# Mutating an antibody Fv against the ribonuclease P protein

The target was the ribonuclease P protein component from Pseudomonadota: MRTLSRRSEFLAANRGLRFPMPGFVLLVRPRGDDDDAPGIGFTVSKKVGNAVVRNRMKRRLRALARAALPESGIAGADHVLIGRPGGNAIAFAELAGHLDSALKRAAKKLAQ

The starting binder was this antibody Fv: VH: QITLKESGPTLVKPTQTLTLTCTFSGFSLRPVGISISWIRQPPGKALEWLASISSRDKKHYNPSLKSRLTVTKDTSKNQVVLTMTNMDPVDTATYYCARDLVRIVDYWGQGTLVTVSS VL: DIQMTQSPSSLSTSVGDRVTITCRASQDIYIKLAWYQQKPGKAPKLLIYDATILDSGVASRFSGSGSGTDFTFTISSLQPEDVATYFCQQDRIYPLTFGQGTKLEIK

Structure prediction before any mutation:
Amino acid sequence: MRTLSRRSEFLAANRGLRFPMPGFVLLVRPRGDDDDAPGIGFTVSKKVGNAVVRNRMKRRLRALARAALPESGIAGADHVLIGRPGGNAIAFAELAGHLDSALKRAAKKLAQ
Amino acid sequence: QITLKESGPTLVKPTQTLTLTCTFSGFSLRPVGISISWIRQPPGKALEWLASISSRDKKHYNPSLKSRLTVTKDTSKNQVVLTMTNMDPVDTATYYCARDLVRIVDYWGQGTLVTVSS
Amino acid sequence: DIQMTQSPSSLSTSVGDRVTITCRASQDIYIKLAWYQQKPGKAPKLLIYDATILDSGVASRFSGSGSGTDFTFTISSLQPEDVATYFCQQDRIYPLTFGQGTKLEIK
């Protein structure tokens, strides 16, 4: 699993598939390269809250991705989790269920 | 076109080991998030999930049957194999292999009826 | 294990009628529920996943609702080709478990 760090990678993911959930939005973009490793990035804008709120959300989204993407991530694709206002109020187990559902929808869309 | 087909014996004696092969086409097990599941249906009864195996060789087994089940794959042949030991007449069922996308089963094989009797 | 209980076990109604089938989970499964159609002698076909989302190519007369422990499957106007057994499946935790099915017939 590789971490996205370049603005161009986030811009490309934003043109990919989009799966909104109550606490976050999942973006999925197949890279079309020879690397099967799933990519992961995180976006938490100032609309979500102050720096303390944004940092907490980012830590929670990283934990979600670490738990889910090794088993359920889309091979050869970049994933971006975009934090949404109110996401910190959602129990971690519930957010994990939301990410699982988003990954199912992504897998269904790409397998068609 | 996505297809899965079960093959193996249709009649097994009690105490014998059942080996079933799932051969599939129209997709591969290379993408993460795709698995093959084995599911059975006794005549007139509910479906029972048995086991699954992922592209990264992650295996899950029904705990009630875990000591009797083994699932393996051969990615180069697009095959998954289920082995179930110590068969009993209660294990008589139609056995399905199926494609599973993060625990939702979207394509099923035609199924094979396995009868366990002396 | 999570037990899935369906009702009714069988249902006989007329073409054009609205059909409602319920499924109850023994513990909270959020929206992790799928509905399948199985015609006699055939493998099951996925209709609905995540409680409410129609699989690709599934007719719009089929719908699902619910969350938590109580779920409903609806056919808005029954057609002759809908004669089948319908069952639910939870995917919240392993082992994956299925309802016992509802046999739907036309009068």

Nothing was measured in the laboratory; all structures and binding effects were computed. Numbering is sequential along each chain, without an antibody scheme.

The site was largely helical. The target's basic K104, R105 and K108 formed salt bridges with light-chain D50, D55 and D91 and heavy-chain D106, while its acidic D100 paired with heavy-chain R103 and light-chain K32. Heavy-chain L101, V102 and I104 of CDR-H3 lay against the target's lysines, and CDR-H1 and CDR-H2 reached a neighboring stretch from target E71 to A75.

## 1. Heavy-chain I104L

Relative to the start, heavy-chain I104L made the predicted interaction stronger. Both isomers rested against target K104 from CDR-H3. Elsewhere, heavy-chain R56 gained a hydrogen bond to the target's P70 backbone, while light-chain K32 lost its contacts with target G97 and D100. Leucine's different branching may have let the interface settle differently, though the contacts gave no clear explanation. The mutation was kept.

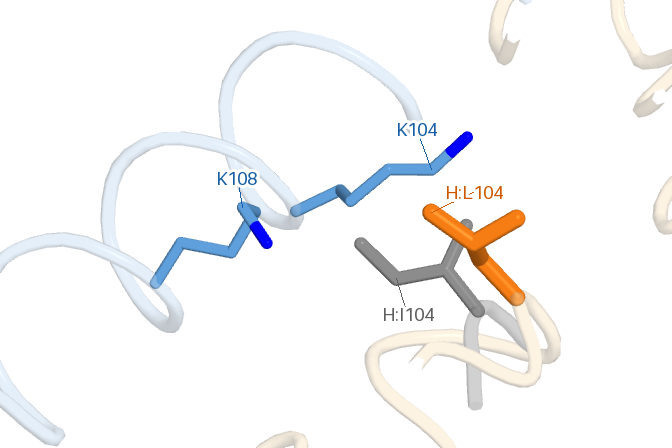
Heavy-chain I104L is shown with the old side chain gray, the new one orange, and target K104 and K108 blue. Here and below, any dashes link polar atoms that lie close in one sampled model; only those that persist from model to model count as bonds in the text.

## 2. Heavy-chain V32A

The heavy-chain V32A mutant's modelled grip was no tighter or looser than before. In CDR-H1, valine had touched target I74, whereas the smaller alanine touched G73 in the same loop. New polar contacts elsewhere, including a salt bridge from heavy-chain R30 to target D36, brought no net benefit. Valine stayed.

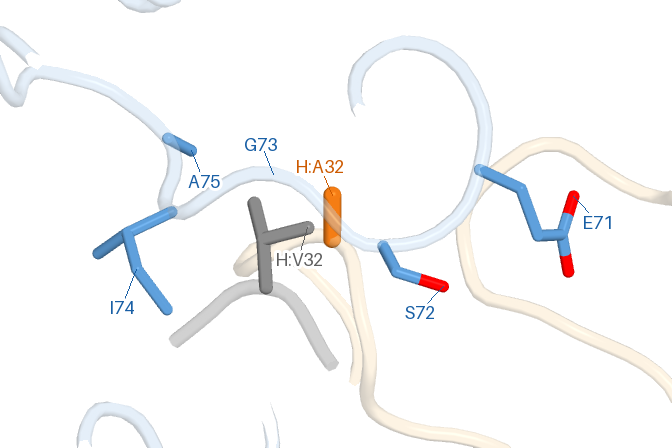
Heavy-chain V32A is shown beside target residues E71 to A75.

## 3. Heavy-chain K58R

The predicted effect of heavy-chain K58R on binding was neutral. This CDR-H2 lysine had only grazed target E71; arginine lay against it and hydrogen-bonded to the backbone of target P70. The swap preserved the charge and added contact without an advantage, so lysine remained.

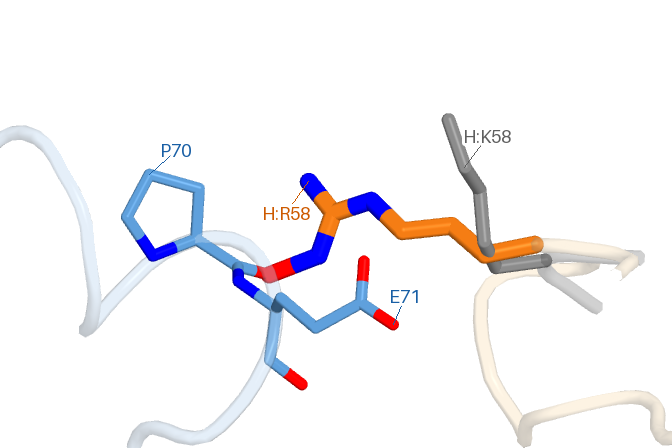
Heavy-chain K58R is shown with target P70 and E71.

## 4. Heavy-chain R56H and light-chain I31T

With heavy-chain R56H and light-chain I31T, the Fv was expected to bind more avidly. Histidine in CDR-H2 gave up arginine's hydrogen bond to the target's P70 backbone, and threonine in CDR-L1 lost isoleucine's faint contact with target S101. The adjacent light-chain K32 gained a hydrogen bond to that serine. These changes did not clearly explain the gain, and neither mutation could be credited alone. Both were carried forward.

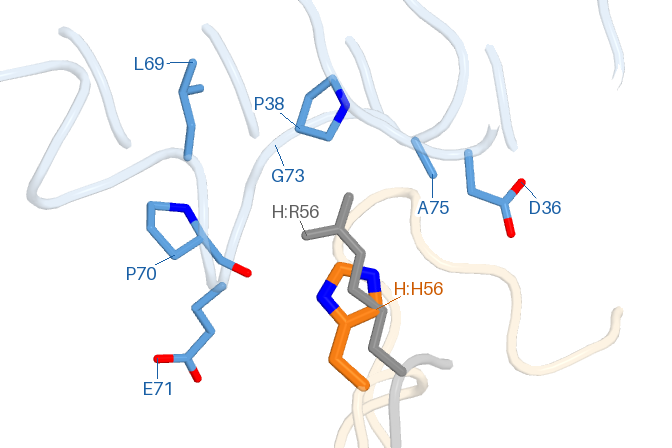
Heavy-chain R56H is shown among target residues including L69, P70 and E71.

## 5. Light-chain K32Q

Once light-chain K32Q was made, the computed interaction was strengthened. The CDR-L1 lysine had hydrogen-bonded to target S101 but held its positive charge close to target K104. Neutral glutamine hydrogen-bonded to that same lysine and settled against target D100 and S101.

Replacing a repulsive neighbor with a polar partner probably helped, even though heavy-chain R103 now sat near target K104 and light-chain D50 lost its salt bridge to it. This mutant became the best design so far.

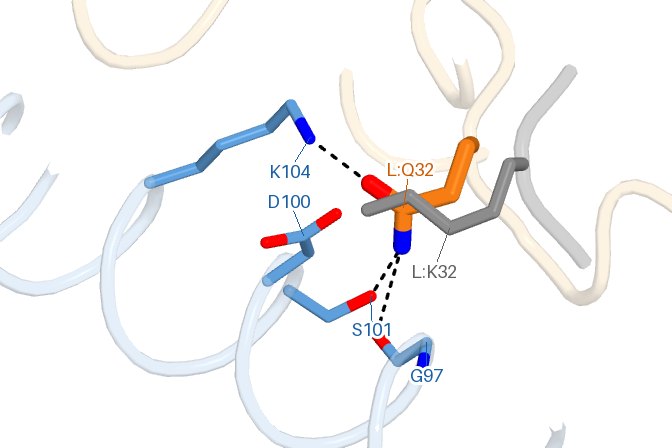
Light-chain K32Q is shown with target G97, D100, S101 and K104.

## 6. Heavy-chain R30K

Predicted binding for heavy-chain R30K was about equal to that of the best design so far. The CDR-H1 arginine had only brushed target D36, and the shorter lysine found no lasting partner. There was apparently little to lose, and arginine stayed.

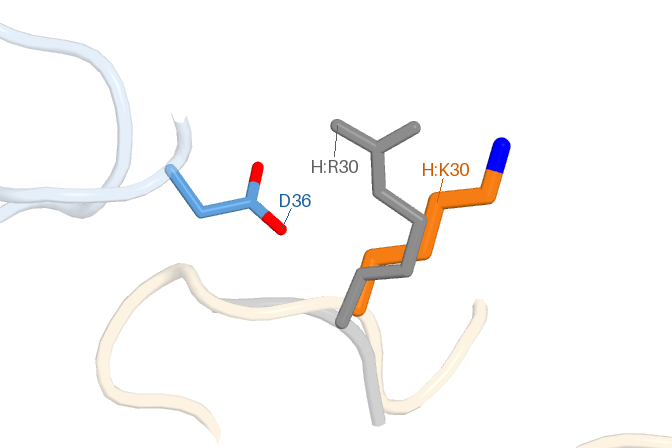
Heavy-chain R30K is shown with target D36.

## 7. Heavy-chain V32A

Tried on the updated design, heavy-chain V32A made the predicted interaction neither stronger nor weaker. Valine's glancing contacts with target I74, A75 and A107 gave way to alanine resting on A75. Valine's extra methyl groups seemed to contribute little in either background. The mutation was not kept.

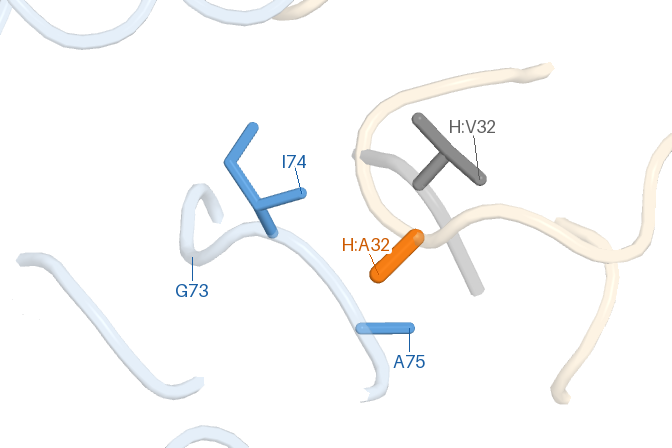
Heavy-chain V32A is shown beside target G73, I74 and A75.

## 8. Light-chain D50Q

The light-chain D50Q mutant's computed grip was about as tight as before. In CDR-L2, aspartate had formed a hydrogen bond with target S101 and a salt bridge with R105. Glutamine lay against both and hydrogen-bonded to the arginine, which may have made up for the lost charge pair. Aspartate was retained.

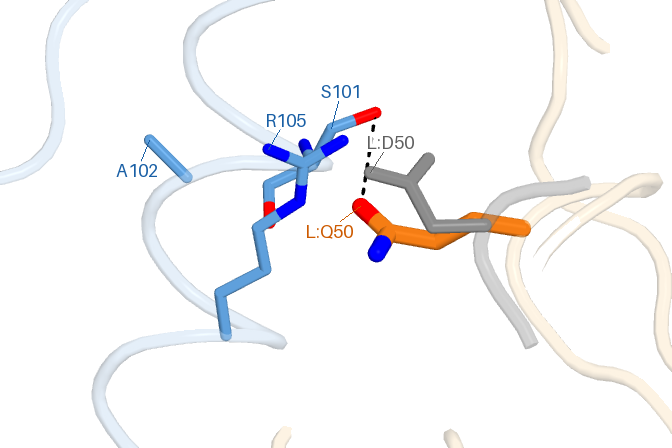
Light-chain D50Q is shown with target S101, A102 and R105.

## 9. Light-chain D91E

The modelled effect of light-chain D91E was neutral. Either acid in CDR-L3 met target K104 through a salt bridge, close packing and a backbone hydrogen bond. The flexible lysine could presumably accommodate the extra methylene group. Light-chain Y30 gained a hydrogen bond to target H98, but the mutant was set aside.

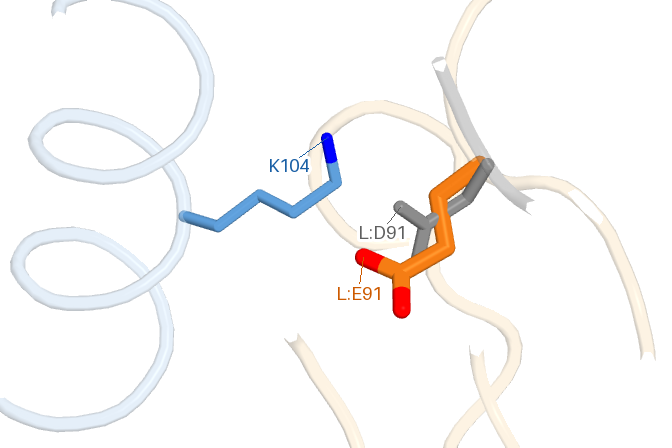
Light-chain D91E is shown with target K104.

## 10. Heavy-chain V32W

With heavy-chain V32W, the Fv was expected to bind much as before. Where valine had skimmed target I74, A75 and A107, the broad indole ring lay against P38, P70 and A75. Small, medium and large side chains had now fared alike, suggesting a roomy position with little reward for filling it. Valine stayed.

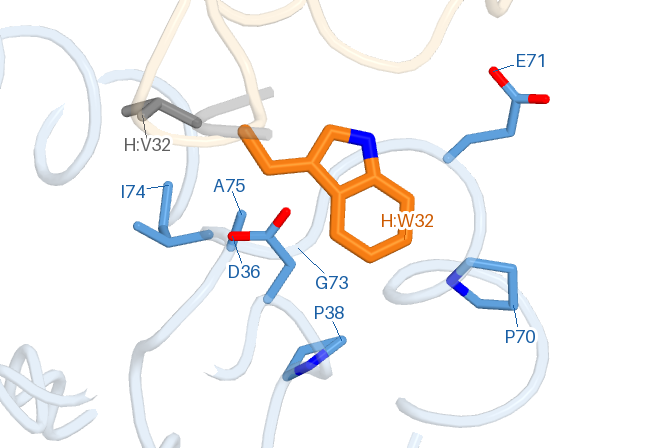
Heavy-chain V32W is shown among target residues including P38, P70 and A75.

## 11. Heavy-chain V102E and light-chain I53W

Once heavy-chain V102E and light-chain I53W were made, the predicted interaction was undermined. Glutamate in CDR-H3 still touched target S72 and K104 but lost valine's backbone hydrogen bond to the lysine. Tryptophan in CDR-L2 leaned on target R105, as isoleucine had. Stripping water from a carboxylate in a packed position may have been costly, but tryptophan's bulk could also have been responsible. Both mutations were dropped.

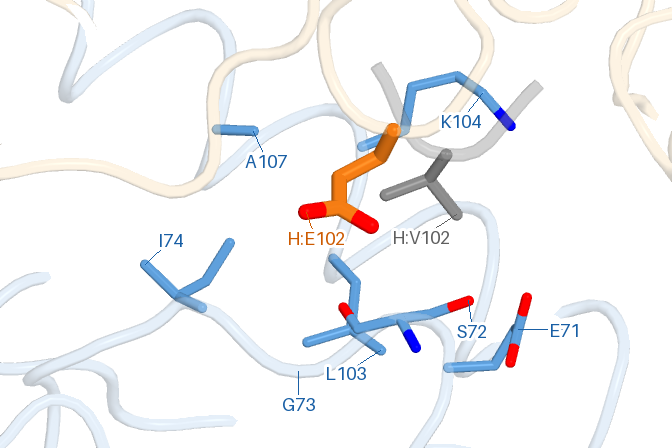
Heavy-chain V102E is shown among target residues including S72, L103 and K104.

## 12. Heavy-chain P31I

Computed binding for heavy-chain P31I roughly matched that of the best design so far. Proline and isoleucine each made only marginal contact with target A75, so this CDR-H1 position seemed peripheral. Proline remained.

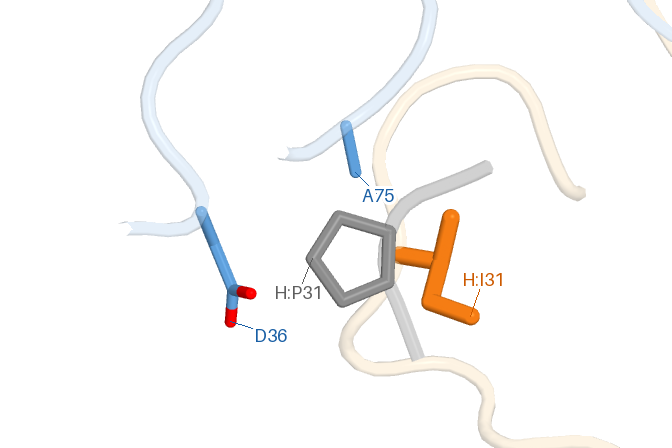
Heavy-chain P31I is shown with target D36 and A75.

## 13. Light-chain I53E

Relative to the best design so far, light-chain I53E made the modelled interaction neither stronger nor weaker. Glutamate preserved isoleucine's packing against target R105 and added a salt bridge. That arginine already had a partner in light-chain D50, and a new ion pair often only repays the cost of displacing water. Isoleucine stayed.

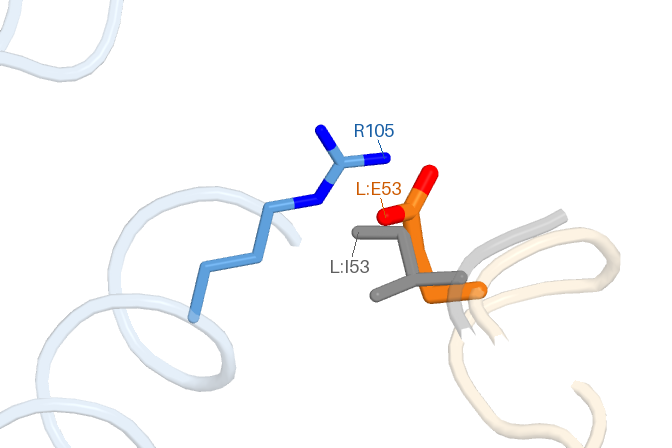
Light-chain I53E is shown with target R105.

## 14. Light-chain R92L

The light-chain R92L mutant's predicted grip was essentially unchanged. The CDR-L3 arginine had lightly touched target A93 and D100, while leucine made no consistent contact. Light-chain Q32 switched its hydrogen bond from target K104 to D100, suggesting that its exact partner was not critical. The mutation was left out.

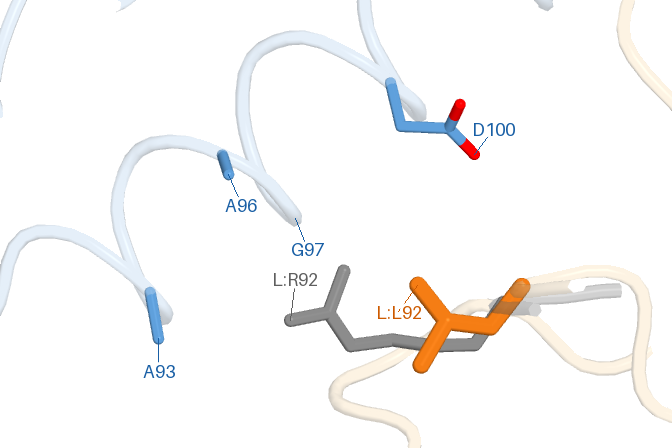
Light-chain R92L is shown with target A93, A96, G97 and D100.

## 15. Heavy-chain G33A and light-chain T31I

The combined effect of heavy-chain G33A and light-chain T31I on predicted binding was positive. In CDR-H1, glycine had scarcely reached target G73, whereas alanine sat against S72. The light-chain mutation restored the starting isoleucine, which grazed target R105 as well as S101.

Elsewhere, light-chain D50 regained its salt bridge to target K104, and heavy-chain R103 no longer crowded that lysine, although light-chain Q32 lost its hydrogen bond to it. Alanine may have filled a small gap or stiffened the loop, but its contribution was not isolated. Both mutations were kept.

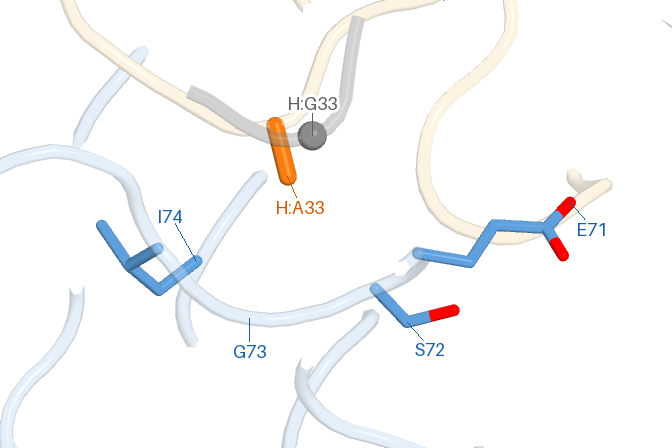
Heavy-chain G33A is shown beside target E71, S72, G73 and I74.

## 16. Heavy-chain V102I

With heavy-chain V102I, the Fv was expected to bind less avidly. Valine had nestled among target S72, D100, L103 and K104; isoleucine kept the other contacts but lost D100. Since both side chains are hydrophobic and beta-branched, the likeliest explanation was a space too snug for another carbon. Valine was retained.

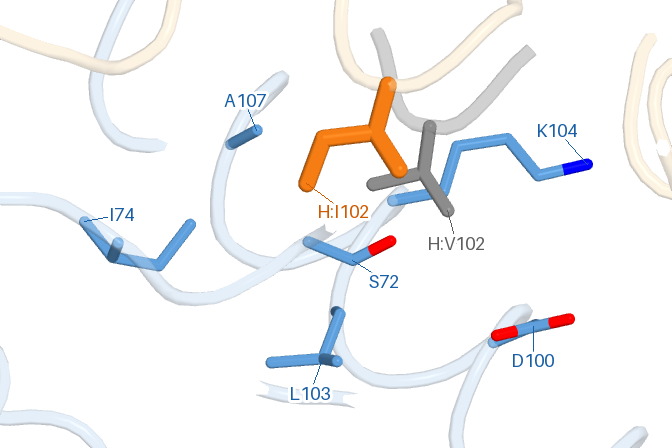
Heavy-chain V102I is shown among target residues including S72, D100, L103 and K104.

## The final design and what the target wants

Mutant 15 was the best overall, with far better predicted binding than the start and a confidently modelled interface. It carried heavy-chain G33A, R56H and I104L and light-chain K32Q.

Its sequence was: VH: QITLKESGPTLVKPTQTLTLTCTFSGFSLRPVAISISWIRQPPGKALEWLASISSHDKKHYNPSLKSRLTVTKDTSKNQVVLTMTNMDPVDTATYYCARDLVRLVDYWGQGTLVTVSS VL: DIQMTQSPSSLSTSVGDRVTITCRASQDIYIQLAWYQQKPGKAPKLLIYDATILDSGVASRFSGSGSGTDFTFTISSLQPEDVATYFCQQDRIYPLTFGQGTKLEIK

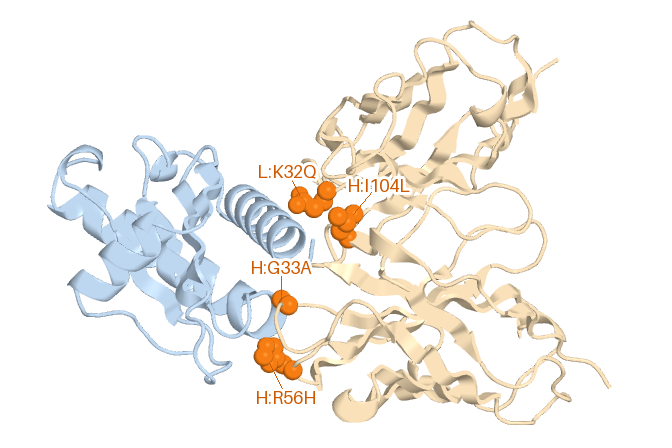
The final complex is shown with the target pale blue, the binder pale orange, and side chains differing from the start as orange spheres.

The predictions favored a binder that met the target's basic helix with acids and compact hydrophobic groups. Light-chain D50, D55 and D91 and heavy-chain D106 paired with the target's K104, R105 and K108 cluster, while heavy-chain R103 answered target D100. Glutamine could replace light-chain D50 and glutamate could replace light-chain D91; the other charged partners were never varied. Heavy-chain L101, V102 and L104 and light-chain Y49 supplied packing along the same helix.

The clearest predicted preferences lay around target K104: leucine over isoleucine at heavy-chain 104, valine over isoleucine at heavy-chain 102, and neutral glutamine over lysine at light-chain 32. Heavy-chain A33 and H56 were favored only as parts of double mutants.

The predictions argued against placing a positive charge beside target K104, and against extra bulk, or possibly charge, at heavy-chain 102. Changes at heavy-chain 30, 31, 32 and 58 and light-chain 53 and 92 made little difference, even when they added contacts.